Mutating an antibody Fv against an Algoriphagus lipoprotein

This site poses a problem of mixed chemistry. It centers on a loop where asparagine, serine and backbone groups offer hydrogen bonds right beside proline, cysteine and valine, which offer nonpolar surface. Polar groups pay to shed their water, so a binder must balance pairing with them against packing around them. The target is a lipoprotein from Algoriphagus, possibly just one domain of it.

Target sequence: MKINYLVAFATMLVFSFSCQEKENPIQACGVENPVANLTWLNERVEELESTEFGRNYSYISEVLYQGQTLFMEGNCCPNCNSVFTYYDCQGNLFEDEIASTEVTENKLIWKSESSLCTVGE

Starting Fv: VH: EVQLVESGGGLVQPGGSLRLSCAASGFTLSKYAIHWVRQAPGKGLEWVASINTKVDYTSYADSVKGRFTISADTSKNTAYLQMNSLRAEDTAVYYCARDDKDYDSDDYDSISSLGYWGQGTLVTVSS VL: DIQMTQSPSSLSASVGDRVTITCRASQSVGIAVAWYQQKPGKAPKLLIYSSSNLQSGVPSRFSGSRSGTDFTLTISSLQPEDFATYYCQQDKYEPWTFGQGTKVEIK

Predicted complex (target, then binder):
Amino acid sequence: MKINYLVAFATMLVFSFSCQEKENPIQACGVENPVANLTWLNERVEELESTEFGRNYSYISEVLYQGQTLFMEGNCCPNCNSVFTYYDCQGNLFEDEIASTEVTENKLIWKSESSLCTVGE
Amino acid sequence: EVQLVESGGGLVQPGGSLRLSCAASGFTLSKYAIHWVRQAPGKGLEWVASINTKVDYTSYADSVKGRFTISADTSKNTAYLQMNSLRAEDTAVYYCARDDKDYDSDDYDSISSLGYWGQGTLVTVSS
Amino acid sequence: DIQMTQSPSSLSASVGDRVTITCRASQSVGIAVAWYQQKPGKAPKLLIYSSSNLQSGVPSRFSGSRSGTDFTLTISSLQPEDFATYYCQQDKYEPWTFGQGTKVEIK
């Protein structure tokens, strides 16, 4: 099969490693599983998990903007401001104005198990 | 012209009840969330409650949960705040305000902000 | 709850002065901060939404900016009608929270 990220190490498994994906761990900013392995992001997730709002309504996605990986924090709260907060790989707030239509490759990387949001479903 | 008019304030004893009304005109209440924000004499602003009738959603500040109920009658284009078990610290001017986010919009970039406010109604809780 | 800490709590200024009011969020709220003006006996009036957007009908001498969790309201040349109390507010997370206010007075 193909890489991107293909499983094909057995087969590849010399694949060009742009192949394949089936067990493809989440990688961003030079780490697998950024929620677990970027300290600042882990701490942000723990903070969100500590509140009813964070558990019910908050979520984090990994996105691509102009070739740069950003982490996008949003919420599905019905009466809250729906604009997103963007973080760079170091956890700094990304201050450029971003229209949501200009981000790509949106992958949900966290919402609480008890979330009321339907993102990622 | 968008307008919000509060009414129903007055003097009430501790433990008493009042019902505030927020009559809306110039927009359809079912398209926008309504918030109640209060201001104690000489103090700052405090968010109290909100309602979104499109998705049947209400929320409350911890200081009023269990005592206050926000509701709306879309046929009368009016929101309400039922206040029970009133305490002296509930003494304030109560404003209703429209959240400018249009809930019928498909625009996920819609911006929440309180662009339209009523002139407020005074609630005094005193023995 | 997100605390919004305004600074200063009051200031005295003259007509024509540049006035800067700051507000710090206790955690990130992105750009989801609004600024309100309130005159005695009146309802608050929205000036700035989403940290830097000028509300329709508000004079261009008002502006807002953000750096991280620090938000700033600037009045570039203070006018007589600008003596009022100013509040910041975050609206990304419930409960919505306001700063304690900054009173701008005539010097």

HC and LC mark the antibody's heavy and light chains, numbered sequentially along each chain rather than by an antibody scheme. Residues with neither label are the target's. Each mutant is built on the incumbent, the best design so far, and compared with it. All structures and binding effects here come from computation, not experiment.

1. The model suggests that LC G30N/Y93K leaves affinity for the target lower than before. In the incumbent, the backbone of LC Gly30 hydrogen-bonds to Thr85, while LC Tyr93 hydrogen-bonds to Arg44 and Glu73 and rests against Phe53. The mutant cannot be placed reliably, so its contacts are unknown. Lysine might pair with Glu73, but it lacks a ring and could bring positive charge near Arg44. Either mutation may be responsible, and neither is kept.

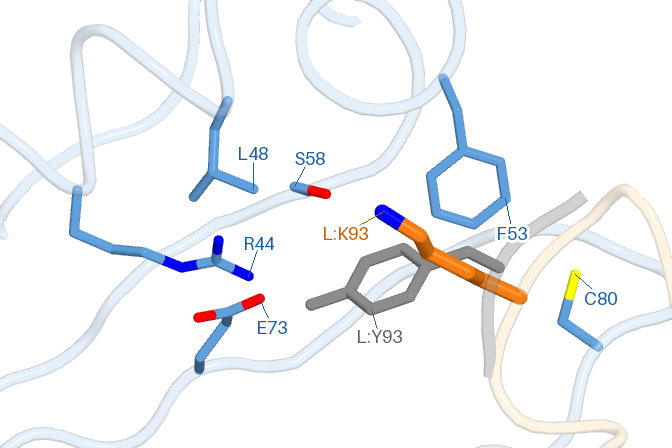
LC Y93K near target Arg44, Phe53 and Glu73, with the old side chain gray, the new one orange and target residues blue. Only one of the repeated predictions is pictured each time, with dashes for its possible hydrogen bonds; the text counts only contacts that most of the models share.

2. After LC A32L, the binder is predicted to hold the target more loosely than the incumbent does. The methyl group of LC Ala32, in CDR-L1, lies against Asn81. No trustworthy pose emerges with leucine. A reasonable inference is that the space beside Asn81 fits a methyl but not a longer, branched side chain. Alanine stays.

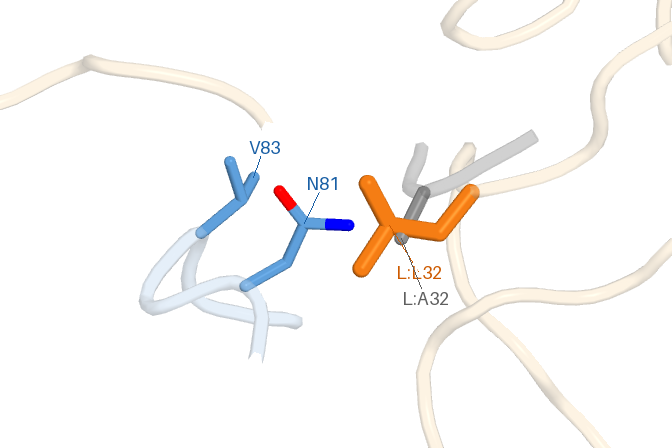
LC A32L beside target Asn81 and Val83.

3. For LC Y93R, the predicted call is reduced binding. This mutation stands alone, so the loss belongs to position 93 in CDR-L3, although the new pose is too uncertain to read. Tyrosine serves Arg44, Glu73 and Phe53 together, with a hydroxyl that both donates and accepts hydrogen bonds and a ring that packs. Arginine, like lysine, is a positively charged donor and probably makes a poor neighbor for Arg44. Tyrosine is retained.

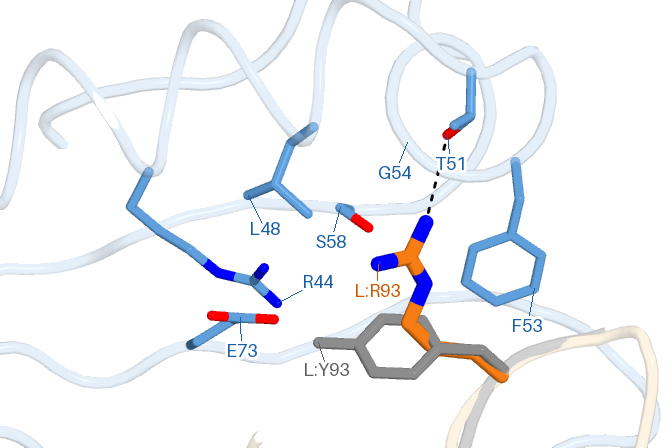
LC Y93R among target residues including Arg44, Phe53 and Glu73.

4. The model suggests that HC S110Y raises affinity for the target. Serine and tyrosine at this CDR-H3 position both only graze Asn81 and Ser82. Elsewhere, HC Ser112 gains a hydrogen bond to the backbone of Asn79, while HC Ser50 loses its bond to that residue. The direct contacts do not explain the gain, which may reflect a small adjustment in how the loop sits. This mutant becomes the incumbent.

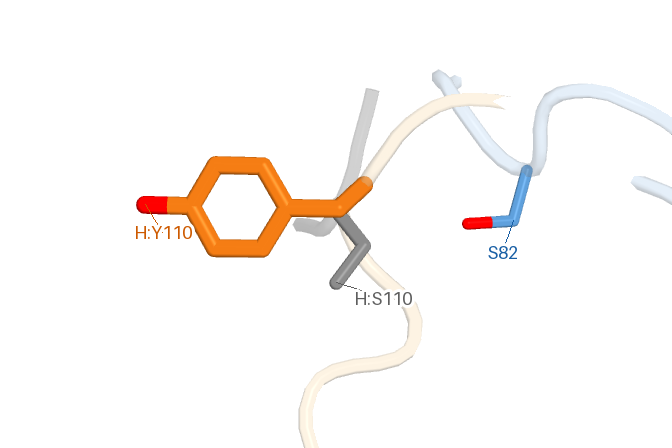
HC S110Y near target Ser82.

5. After LC S28D, the binder is expected to grip about as tightly as the incumbent. LC Ser28 touches Leu93. Aspartate keeps that contact and also packs against and hydrogen-bonds to Thr85, but the bond from HC Ser112 to Asn79 disappears. The changes may cancel, or the new bond may only repay the cost of stripping water from a carboxylate. Serine stays.

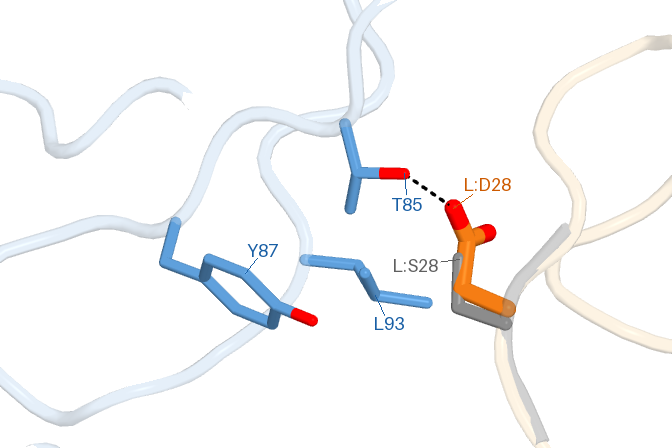
LC S28D with target Thr85, Tyr87 and Leu93.

6. For LC A32Q/S50T, the prediction is sharply reduced binding. In the incumbent, LC Ala32 sits against Asn81 and LC Ser50, in CDR-L2, just brushes it. The mutant has no dependable pose. Both mutations add bulk near the same asparagine, and their effects cannot be separated. Still, polar glutamine and nonpolar leucine at LC position 32 have now both accompanied predicted losses, which points toward size as the problem. The pair is dropped.

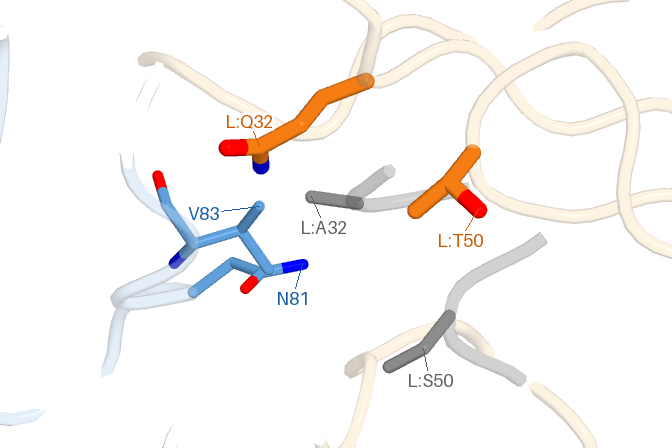
LC A32Q/S50T near target Asn81 and Val83.

7. The model suggests that LC G30S/K92L leaves affinity far higher than before. LC Gly30, which by now hardly reaches Thr85, gives way to a serine that hydrogen-bonds to the backbone of Phe84. LC Lys92 bonds to Thr85 and the Val83 backbone, whereas leucine simply packs against Asn81. LC Gln27 also loses its bond to Arg44. Plausibly, a short hydroxyl anchors CDR-L1 while leucine avoids the cost of confining a flexible, charged side chain, but neither mutation can claim the gain alone. Both enter the incumbent.

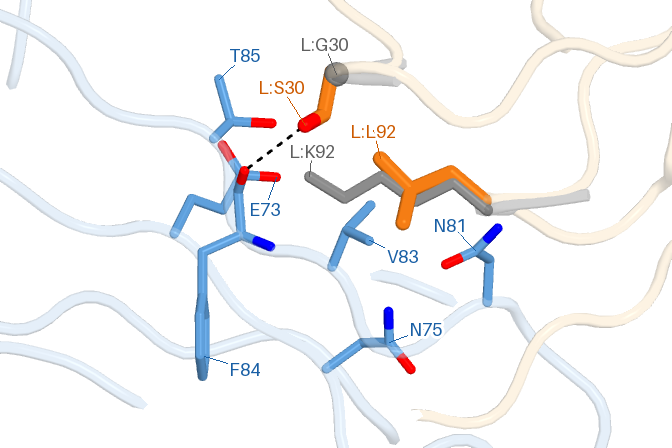
LC G30S/K92L with target residues including Asn81, Val83, Phe84 and Thr85.

8. After HC N52G, the modelled hold on the target is about as tight as the incumbent's. HC Asn52, in CDR-H2, hydrogen-bonds to Asn79, and glycine leaves only a faint contact. That bond appears to be worth little, perhaps because water can satisfy both amides nearly as well. With nothing gained, asparagine remains.

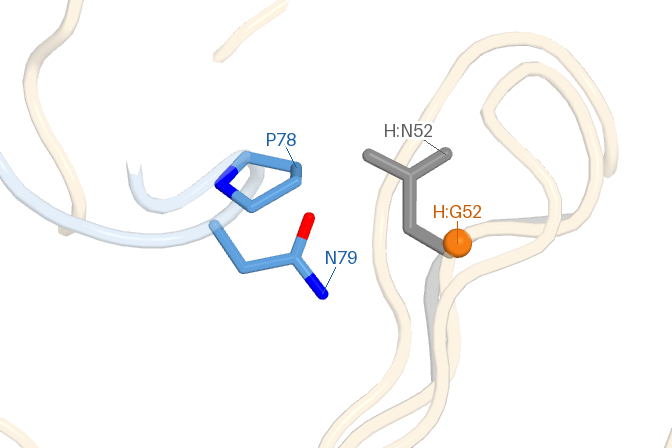
HC N52G beside target Pro78 and Asn79.

9. For HC Y110F with LC D91T, the predicted call is much weaker binding. HC Tyr110 only skims Ser82. LC Asp91, by contrast, packs against Asn81 and hydrogen-bonds to it, both backbone to backbone and through a further bond. The mutant's pose is unresolved. Threonine lacks the carboxylate and branches close to the backbone, making it the likelier cause, though the pairing prevents a firm assignment. Neither mutation is kept.

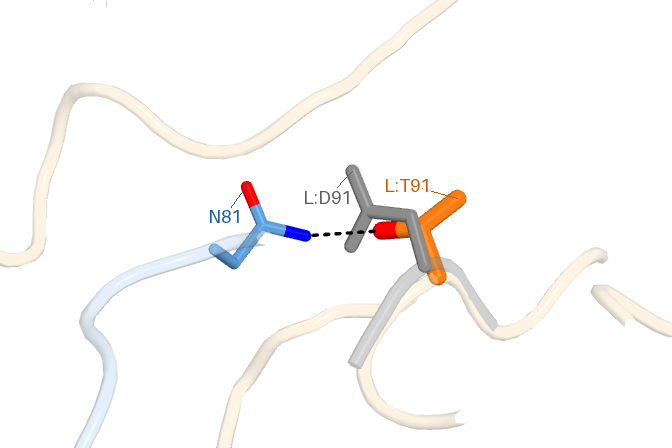
LC D91T next to target Asn81.

10. The model suggests that HC Y57N leaves affinity about where it was. The ring of HC Tyr57 lies against Pro78, Asn79 and the target's own Tyr57. Asparagine keeps the Pro78 contact and hydrogen-bonds to the target tyrosine. HC Ser50 regains its bond to Asn79, while LC Asp91 loses its packing against Asn81. This looks like an even trade of packing for polar contacts, and the incumbent stands.

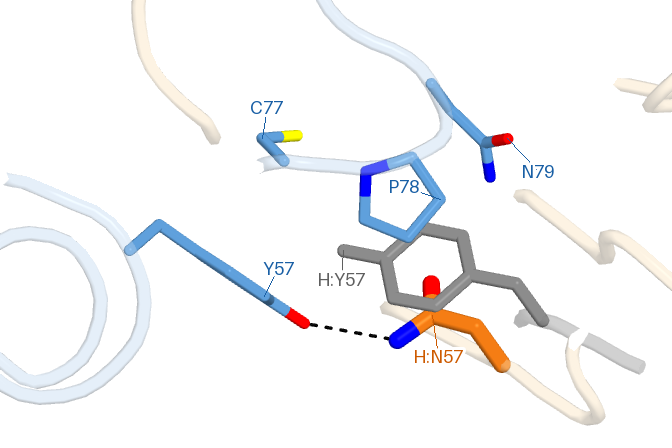
HC Y57N with target Tyr57, Cys77, Pro78 and Asn79.

11. After LC L92R, the binder is predicted to hold on more loosely than the incumbent. Leucine's packing against Asn81 is replaced by hydrogen bonds to Thr85 and the backbones of Glu73 and Val83, and LC Gln27 recovers its bond to Arg44. More hydrogen bonds need not raise the predicted affinity. Arginine restores a lysine-like arrangement, and the cost of desolvating and ordering a long cation probably outweighs the new bonds. Leucine stays.

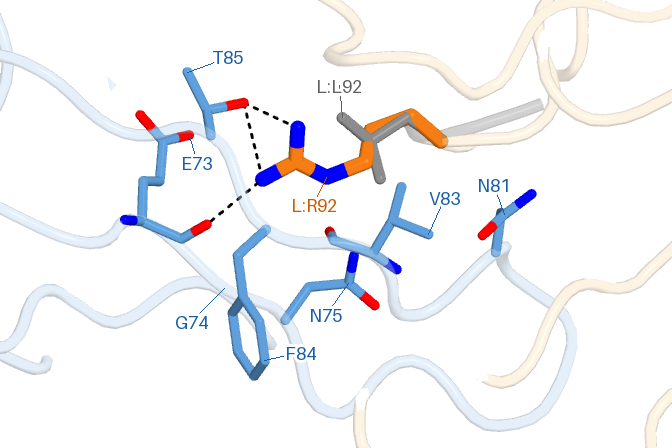
LC L92R with target residues including Glu73, Asn81, Val83 and Thr85.

12. For HC Y110T, the prediction is essentially unchanged binding. Threonine, like tyrosine, makes only glancing contact with Ser82. The ring therefore seems dispensable in this background, and the contacts still do not explain tyrosine's earlier advantage over serine. The incumbent keeps tyrosine.

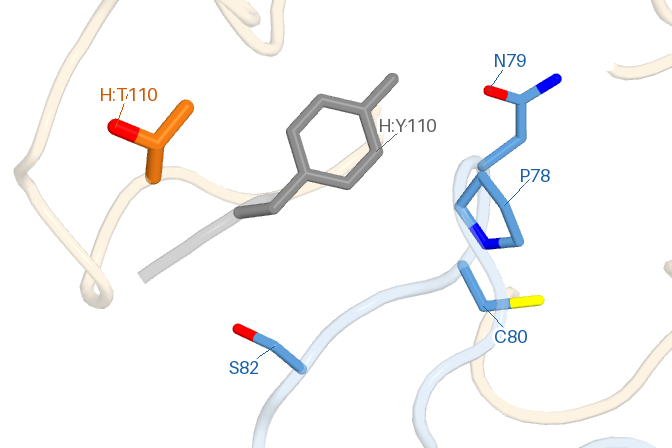
HC Y110T near target Pro78, Asn79, Cys80 and Ser82.

13. The model suggests that HC V55F with LC D91W leaves affinity much lower than before. In the incumbent, HC Val55 rests on Pro78 and LC Asp91 holds Asn81. The mutant yields no credible pose. Either large ring could crowd the target loop, but both mutants that replace LC Asp91 show large predicted losses, so suspicion falls there. Both mutations are discarded.

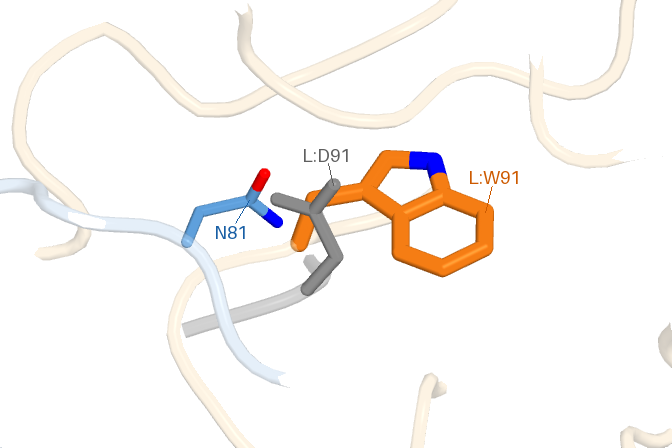
LC D91W next to target Asn81.

14. After HC S112P, the binder is predicted to hold the target more tightly than the incumbent does. HC Ser112 hydrogen-bonds to the Asn79 backbone, whereas proline packs against Cys80 and Asn81. LC Ser30 gains contact with Val83, and LC Asp91 loses its packing against Asn81 but keeps its hydrogen bonds. Proline probably supplies a compact nonpolar surface and may also stiffen CDR-H3. The mutation is carried forward.

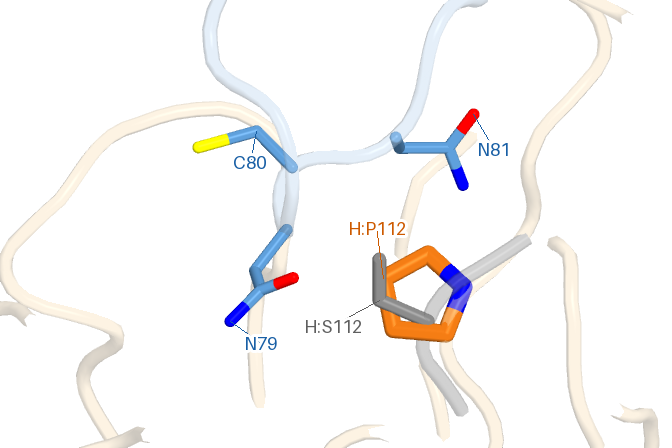
HC S112P with target Asn79, Cys80 and Asn81.

The best design overall carries HC S110Y/S112P and LC G30S/K92L. It has a confidently modelled interface and is predicted to bind far better than the starting Fv.

Final Fv: VH: EVQLVESGGGLVQPGGSLRLSCAASGFTLSKYAIHWVRQAPGKGLEWVASINTKVDYTSYADSVKGRFTISADTSKNTAYLQMNSLRAEDTAVYYCARDDKDYDSDDYDYIPSLGYWGQGTLVTVSS VL: DIQMTQSPSSLSASVGDRVTITCRASQSVSIAVAWYQQKPGKAPKLLIYSSSNLQSGVPSRFSGSRSGTDFTLTISSLQPEDFATYYCQQDLYEPWTFGQGTKVEIK

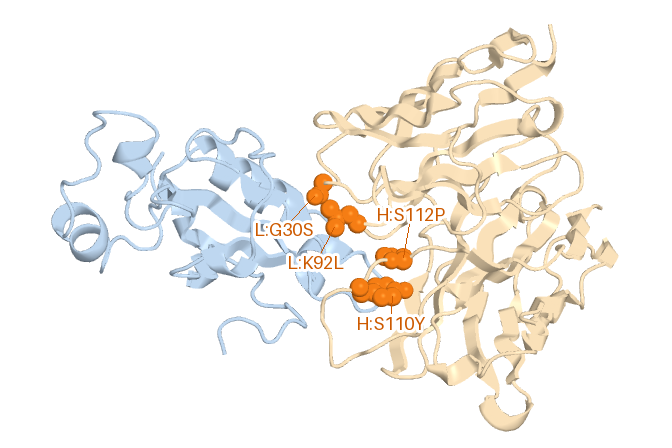
The whole final complex, with the target pale blue, the binder pale orange and side chains that differ from the start as orange spheres.

The predictions favor a close fit around Asn81: a small alanine at LC 32, a hydrogen-bonding aspartate at LC 91, and nonpolar packing from LC Leu92 and HC Pro112. They also favor LC Tyr93 spanning Arg44, Glu73 and Phe53. LC Ser30, tested only alongside leucine, offers a short hydroxyl to the Phe84 backbone. HC Tyr110 ends up against Asn79 and Cys80, with backbone bonds to Ser82, although threonine did about as well when tried. LC 28, HC 52 and HC 57 each tolerate the alternative tested.

The predictions argue against extra bulk at LC 32, arginine at LC 92 or 93 and, on evidence from paired mutations only, replacing LC Asp91. Above all, they favor snug packing around the target loop over trading that packing for more hydrogen bonds.